The target is a bacterial toxin of the BrnT family: MEFEWDNEKAVANFRKHGVRFEEASSVFGDALAITFNDPLHSVGEHRFLIFGVSHTGLLLVVSFAERGRRIRIISARKAARTERKIYEEDQTH

The starting design is an 85-residue minibinder: DPHVFTRAAAERMVREVAAEVKAEVGSTADYTFTVTPREEGGRPFFLVRIEIRGYVATMRAAPRSPRPHERLRHNLRIALRALLQ

A model of the two together, with the target as the first chain:
Amino acid sequence: MEFEWDNEKAVANFRKHGVRFEEASSVFGDALAITFNDPLHSVGEHRFLIFGVSHTGLLLVVSFAERGRRIRIISARKAARTERKIYEEDQTH
Amino acid sequence: DPHVFTRAAAERMVREVAAEVKAEVGSTADYTFTVTPREEGGRPFFLVRIEIRGYVATMRAAPRSPRPHERLRHNLRIALRALLQ
Repeated sequence: MEFEWDNEKAVANFRKHGVRFEEASSVFGDALAITFNDPLHSVGEHRFLIFGVSHTGLLLVVSFAERGRRIRIISARKAARTERKIYEEDQTH
Repeated sequence: DPHVFTRAAAERMVREVAAEVKAEVGSTADYTFTVTPREEGGRPFFLVRIEIRGYVATMRAAPRSPRPHERLRHNLRIALRALLQ
């Protein structure tokens, strides 16, 4: 699986959310990740959200588009507290 | 075998969790779903796809993984809460 992104967007995303796109790409290795389509942003290309755990154990929400066999990362953030709580409910019991 | 996580069990769980989440959030939205057997590297899984009003969530359910029922239920709750918002 190959990844790409705009370097200016990667810098801006790190400043805003504290998440590097390199780490965001590791979410695609989470077998338990959930992918959603994003029809509100799918003009000219199909956009998706992936919700899953990075290689360092952070629960992330990553916005991406598919370009042939490449994945273009658009933005990434840590899951909000309410999102994280739902994810963790089954893991604590 | 009641211990085997089957396609039918995954389908039943989609319906059960959808009913639970719809009741929790007060939604009557219609949904469709598919559960499709797949294989990757000799390891079987089900590809679960749920659609509500053009929004789609997709996840994997591996029958040979630890606690496959609990893992799918967890992911279904997350997906359905997101789709029904």

Nothing here comes from a binding experiment; every structure and every effect is a prediction.

The binder meets the target in two ways. Its third strand runs alongside a target strand, making backbone hydrogen bonds to the target's T35 and N37. Its second helix lies across a largely hydrophobic surface formed by the target's L32, I34, F36, F51 and Y87, with the acidic D90 at the rim. Each mutant is made from the current lead, the best design so far, beginning with the starting sequence.

## V56→L/A79→W

How would binding shift with V56→L/A79→W? In the binder's strand, V56 rests against the target's N37 and hydrogen-bonds to it through the backbone, while A79 in the helix sits against the target's F36.

It would probably weaken sharply, and no reliable bound arrangement emerges. Tryptophan may be too large for the space alanine occupies, though either change could be responsible.

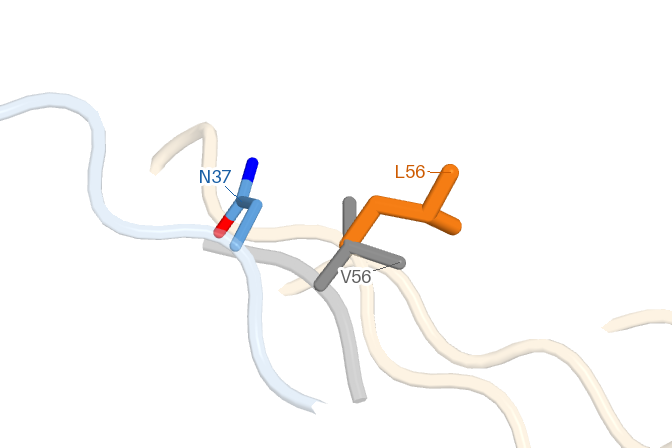
V56→L laid onto the earlier design's pose beside target N37, with the old side chain in gray, the new one in orange and the target in blue. Only one of the repeated predictions is pictured each time, with dashes for its possible hydrogen bonds; the description keeps to bonds found in a majority of the models.

## A82→F

How does A82→F compare with the current lead? A82, on the binder's helix, touches only the target's F36.

The mutant probably outperforms it, and becomes the current lead. The phenylalanine keeps the contact with target F36 and also reaches F51, E83 and I86. Its ring likely fills a mostly hydrophobic space between the target's strands and helix that a methyl group leaves open.

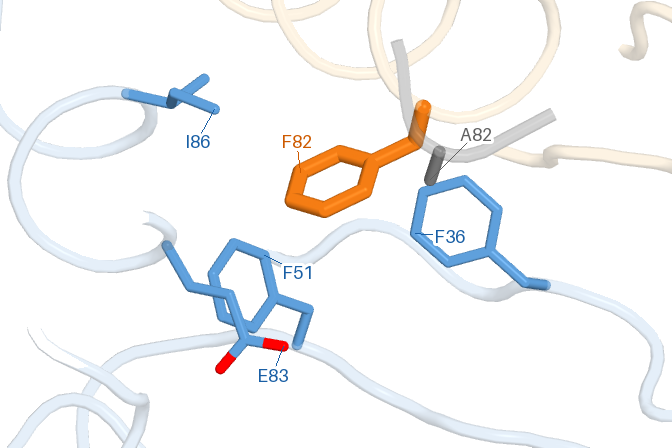
A82→F among target residues F36, F51, E83 and I86.

## N75→F

Which way does N75→F move affinity? This helix asparagine hydrogen-bonds to the backbone of the target's L32 and lies against its I34.

Affinity likely drops steeply, and the binder can no longer be placed with confidence. A phenyl ring cannot make asparagine's hydrogen bond and needs more room, either of which could explain the loss.

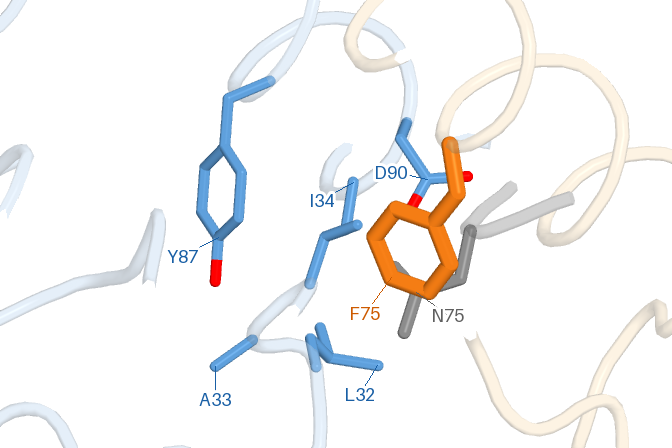
N75→F with target residues L32, A33, I34, Y87 and D90.

## I78→S/R81→A

What happens to binding with I78→S/R81→A? In the current lead, I78 nestles among the target's I34, F51, I86 and Y87, and R81, a helical turn along, leans on the same I86.

Binding would likely weaken. Both shorter side chains only graze the target, and the binder's F82 also loses its contact with target I86. Lost hydrophobic packing is the probable cause, with each change's share unknown.

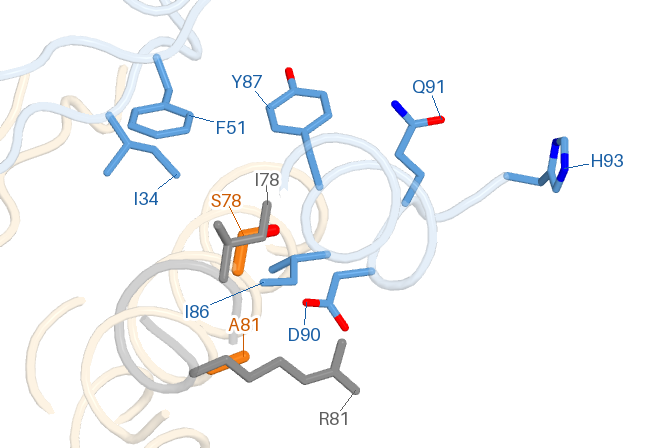
I78→S/R81→A with nearby target residues, including I34, F51, I86 and Y87.

## A79→L/L83→A

How does A79→L/L83→A fare against the current lead? Both binder residues sit lightly on the target, A79 near I34 and F36, and L83 near F36.

It probably falls far short, with no convincing model of the complex. Leucine could crowd position 79, or trimming position 83 could remove support for the helix; the pair cannot tell these apart.

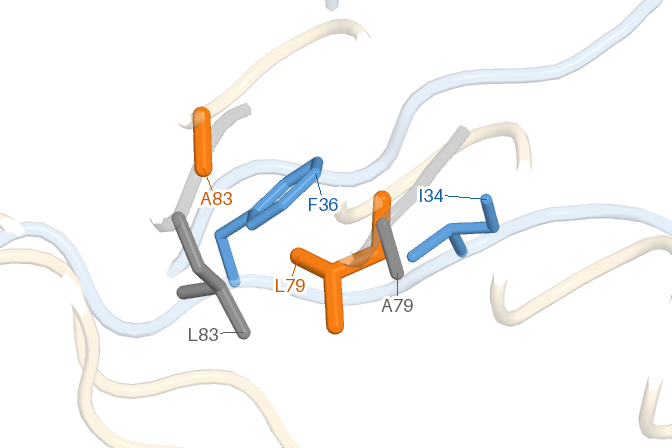
A79→L/L83→A beside target I34 and F36.

## H74→L

In which direction does H74→L shift affinity? In the current lead, this helix histidine only brushes the target's Y87, E89 and D90.

Predicted affinity falls a long way. Leucine settles against the target's D90 and Q91, but hydrogen bonds disappear elsewhere, from binder G54 to target N37 and from binder N75 to target L32. A purely hydrophobic side chain may suit this polar rim poorly and disturb how the binder sits.

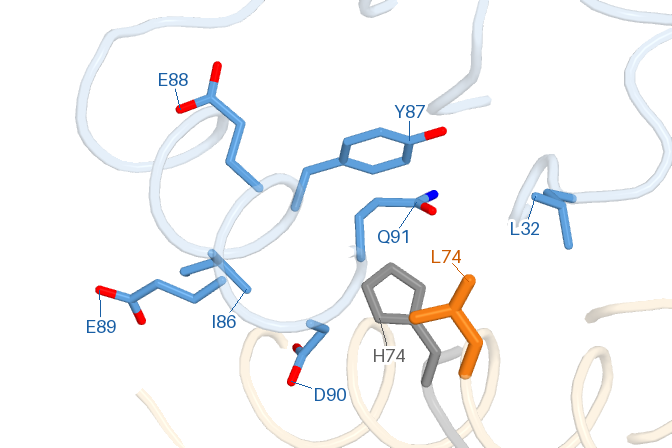
H74→L with target L32 and the stretch from I86 to Q91.

## I78→H

How would binding respond to I78→H? The binder's isoleucine is surrounded by the target's I34, F51, I86 and Y87.

It would likely weaken. Histidine keeps those neighbours except I86, while binder F82 loses target E83 and I86. Closer contacts from the binder's M59, A79 and L83 do not compensate. A flat, polar ring is probably a poorer match than isoleucine for this greasy patch.

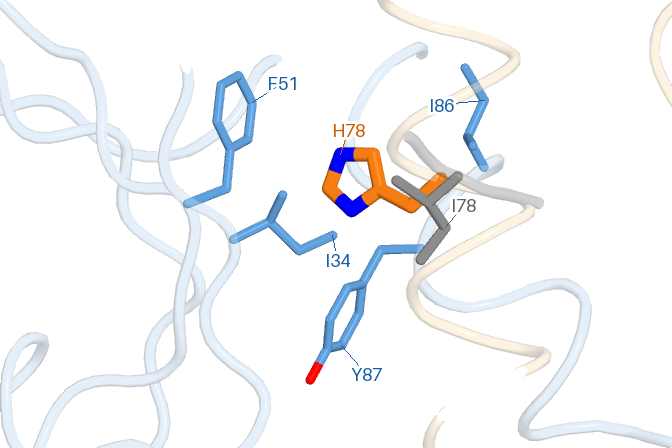
I78→H among target I34, F51, I86 and Y87.

## R77→H/R81→P

Where does R77→H/R81→P stand relative to the current lead? On the binder's helix, R77 has no consistent partner, and R81 rests on the target's I86.

It probably does much worse, and its position on the target is uncertain. Proline is the natural suspect, since it lacks the backbone NH that a helix uses for hydrogen bonding, but it is not tested alone.

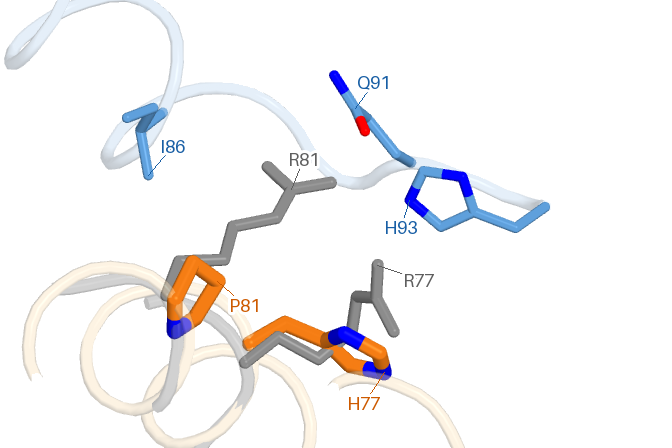
R77→H/R81→P laid onto the earlier design's pose, with target I86, Q91 and H93.

## Y55→S/T58→L

What does Y55→S/T58→L do to affinity? In the binder's strand, Y55 lies against the target's P39, and T58 pairs backbone to backbone with the target's T35.

Affinity likely drops. Leucine preserves the backbone bond, but serine loses target P39 and only skims N37. The binder's helix gains some contacts, including a hydrogen bond from H74 to target Q91. Removing the aromatic ring from the proline is a plausible cost, although leucine may contribute too.

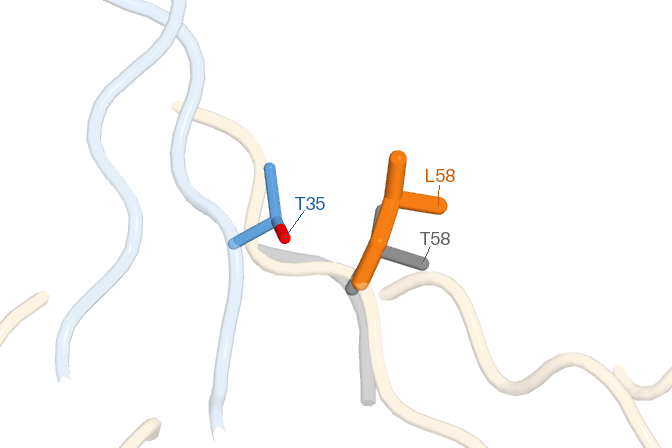
T58→L beside target T35.

## H74→N/I78→M

How would binding change with H74→N/I78→M? Binder H74 lightly touches the target's Y87, E89 and D90, while I78 fits against the target's I34, F51, I86 and Y87.

It would probably weaken. Asparagine makes only glancing contact with target I86 and D90, and methionine holds I34 and F51 but gives up I86 and Y87. Shape may matter as well as hydrophobicity at position 78, though the other change clouds that reading.

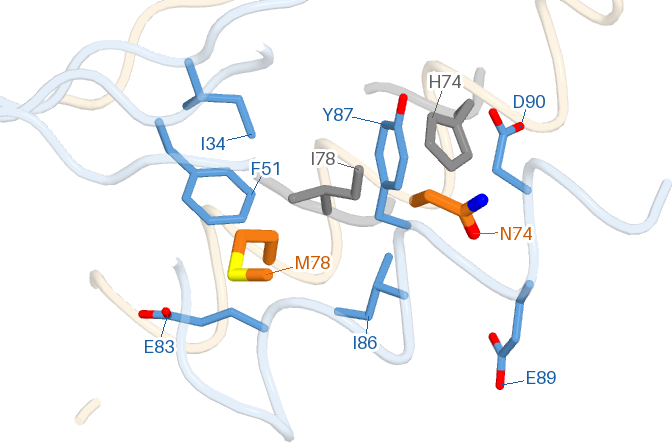
H74→N/I78→M with target residues including I34, F51, I86, Y87 and D90.

## M59→V

How does M59→V measure up to the current lead? M59, in the binder's strand, makes only faint contact with the target's A33 and I34.

It probably underperforms by a wide margin. Valine sits more closely on target I34 and binder Y55 gains target L40, but binder G54 loses its hydrogen bond to N37 and F82 loses I86. The short, branched side chain may alter how the strand and helix sit, as the local contact alone does not explain the loss.

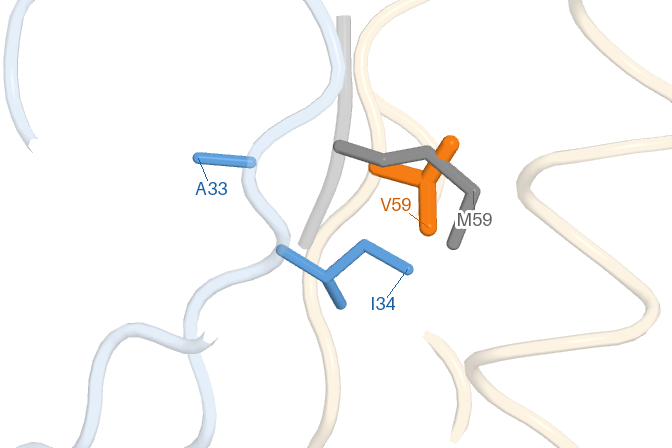
M59→V beside target A33 and I34.

## V56→S

Which way does affinity go with V56→S? The binder's valine hydrogen-bonds to the target's N37 through its backbone and also presses against that residue.

Affinity likely rises substantially, and this mutant becomes the current lead, carrying both S56 and F82. Serine retains the backbone bonds and drops the packing contact. No new contact explains the gain; perhaps a small polar side chain is more comfortable beside the target's asparagine.

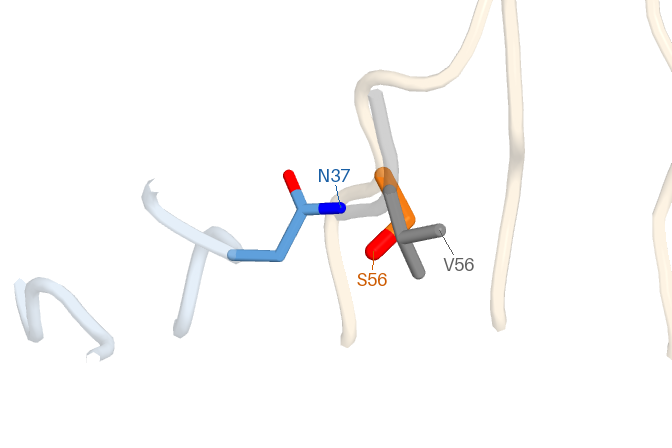
V56→S beside target N37.

## Y55→T/F82→Y

What would Y55→T/F82→Y mean for binding? Binder Y55 rests on the target's P39, and F82 sits among the target's F36, F51, E83 and I86.

Binding would likely become much weaker. Threonine scarcely reaches target N37 and P39, tyrosine keeps only F36, and a salt bridge from binder R81 to target E89 is lost. The added hydroxyl may fit badly where phenylalanine sits, but the effects of the two changes cannot be separated.

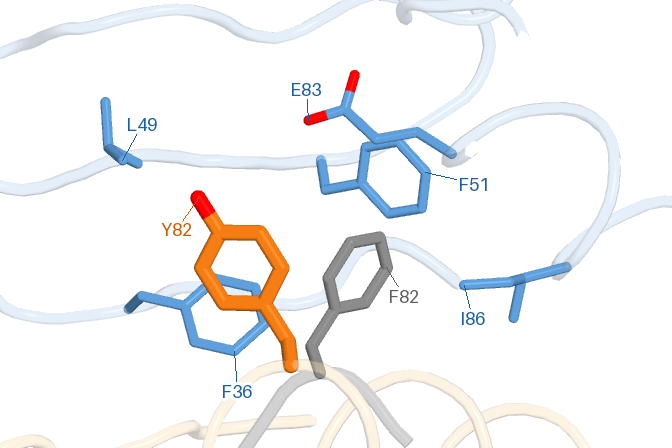
F82→Y with target F36, L49, F51, E83 and I86.

## H74→Y

How does H74→Y compare with the current lead, in which the binder's histidine lies against the target's D90?

It probably performs far worse. Yet tyrosine hydrogen-bonds to the backbone of target Y87 and touches Y87, D90 and Q91, while binder L83 gains contact with target F36. These contacts do not account for the result, a reminder that a busier interface need not be a better one.

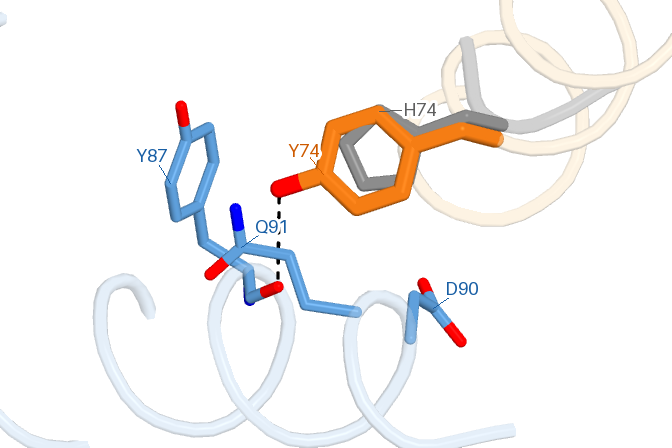
H74→Y with target Y87, D90 and Q91.

## S56→R/N75→L

Where does S56→R/N75→L take affinity? Binder S56 makes backbone hydrogen bonds with the target's N37, while N75 bonds to the backbone of target L32 and touches I34.

Affinity is expected to fall sharply. Arginine keeps the strand's bonds and leucine lies against target L32 and I34, but the hydrogen bond to L32 is gone and the binder shifts on the target. Together with N75→F, this suggests that asparagine helps position the helix, though the bulky arginine may also hurt.

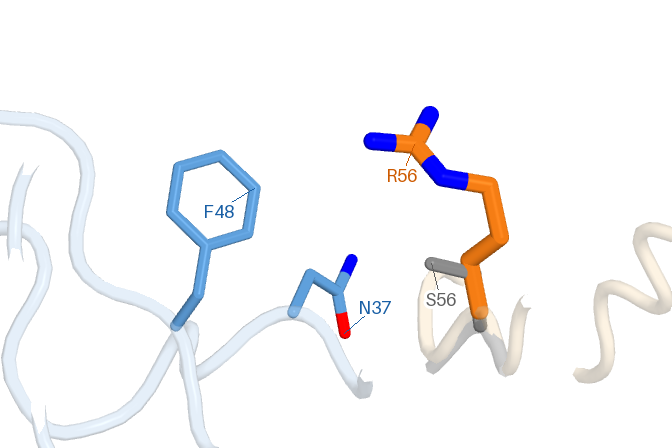
S56→R with target N37 and F48.

## M59→E/L83→V

How would binding shift with M59→E/L83→V? Both binder residues are marginal contacts, M59 with the target's A33 and I34, and L83 with its F36.

It would likely weaken greatly, and no dependable complex is predicted. A charge beside hydrophobic residues could be costly, and valine favors helices less than leucine does, so either change may be at fault.

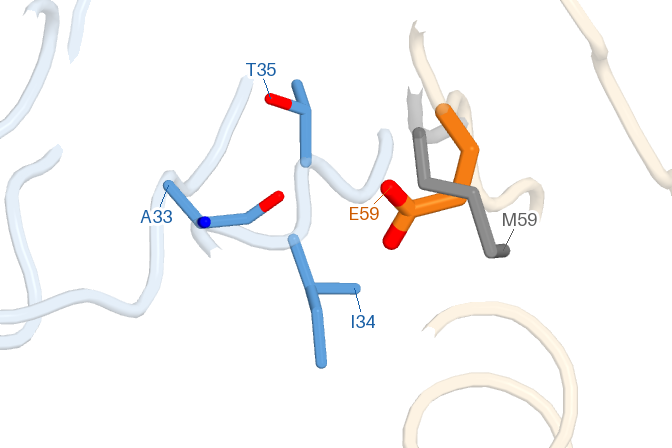
M59→E with target A33, I34 and T35.

## R81→T

How does R81→T fare against the current lead? The binder's arginine leans on the target's I86 and forms a salt bridge with its E89.

It probably performs about as well, and the current lead stays. Threonine keeps the contact with target I86 without the salt bridge, suggesting that this charge pair is dispensable here.

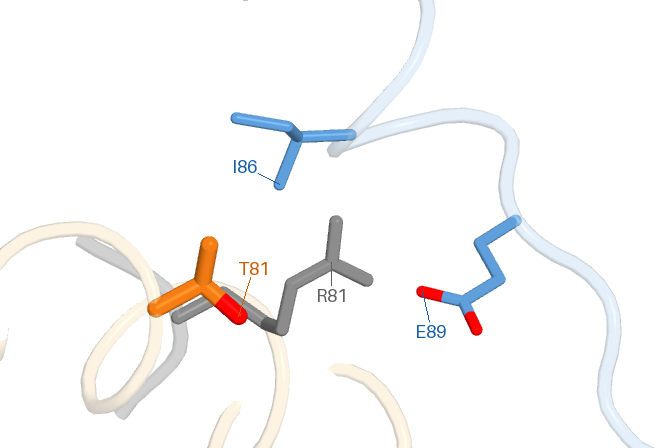
R81→T beside target I86 and E89.

## R71→D/R81→K

In which direction does R71→D/R81→K move affinity? On the binder's helix, R71 lies against the target's L32, while R81 touches target I86 and pairs with E89.

Affinity likely rises, making this the current lead. Aspartate still touches target L32, and lysine keeps both I86 and the salt bridge while also lying against E89. Lysine may fit this edge more neatly, or aspartate may ease repulsion in an arginine-rich helix, but neither change can be credited alone.

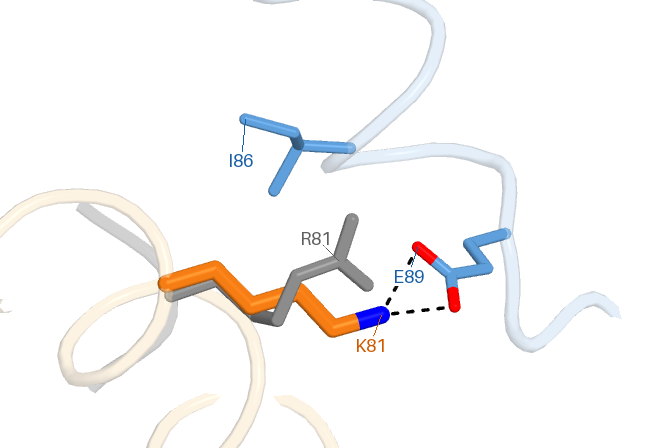
R81→K beside target I86 and E89.

## What this target wants

The best design overall carries V56→S/R71→D/R81→K/A82→F. It is predicted to bind far better than the starting design, with a confidently modelled interface.

Its sequence is: DPHVFTRAAAERMVREVAAEVKAEVGSTADYTFTVTPREEGGRPFFLVRIEIRGYSATMRAAPRSPRPHEDLRHNLRIALKFLLQ

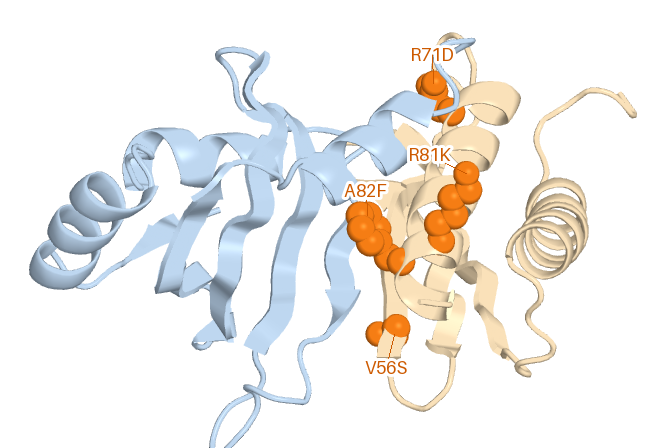
The whole final complex, with the target in pale blue, the binder in pale orange and the side chains that differ from the start as orange spheres.

The predictions favor a binder that pairs a strand with the target's T35 and N37 and covers the neighbouring hydrophobic patch with a helix. Along the binder's strand and the loop before it, positions 54, 56 and 58 supply backbone hydrogen bonds. Small, polar serine is preferred at 56, and methionine at 59 despite its light contact. Tyrosine at 55, against target P39, looks worth keeping, though it is only replaced alongside other changes.

On the binder's helix, the predictions favor isoleucine at 78 and phenylalanine at 82, which together cover the target's I34, F36, F51, I86 and Y87. Around them, the preferred residues are polar: asparagine at 75 for the backbone of target L32, and histidine at 74 beside target Y87 and D90. Aspartate at 71 and lysine at 81 are favored as a pair. In the final model, binder K81 forms a salt bridge with target E89, and binder R77 with E89 and D90, although a charge at 81 appears optional.

The predictions argue against polar residues at binder position 78 and against leucine or large aromatic rings at 74 and 75. On the less certain evidence of paired changes, they also discourage extra bulk at 79, a hydroxyl on the ring at 82, a smaller residue at 83 and proline within the helix.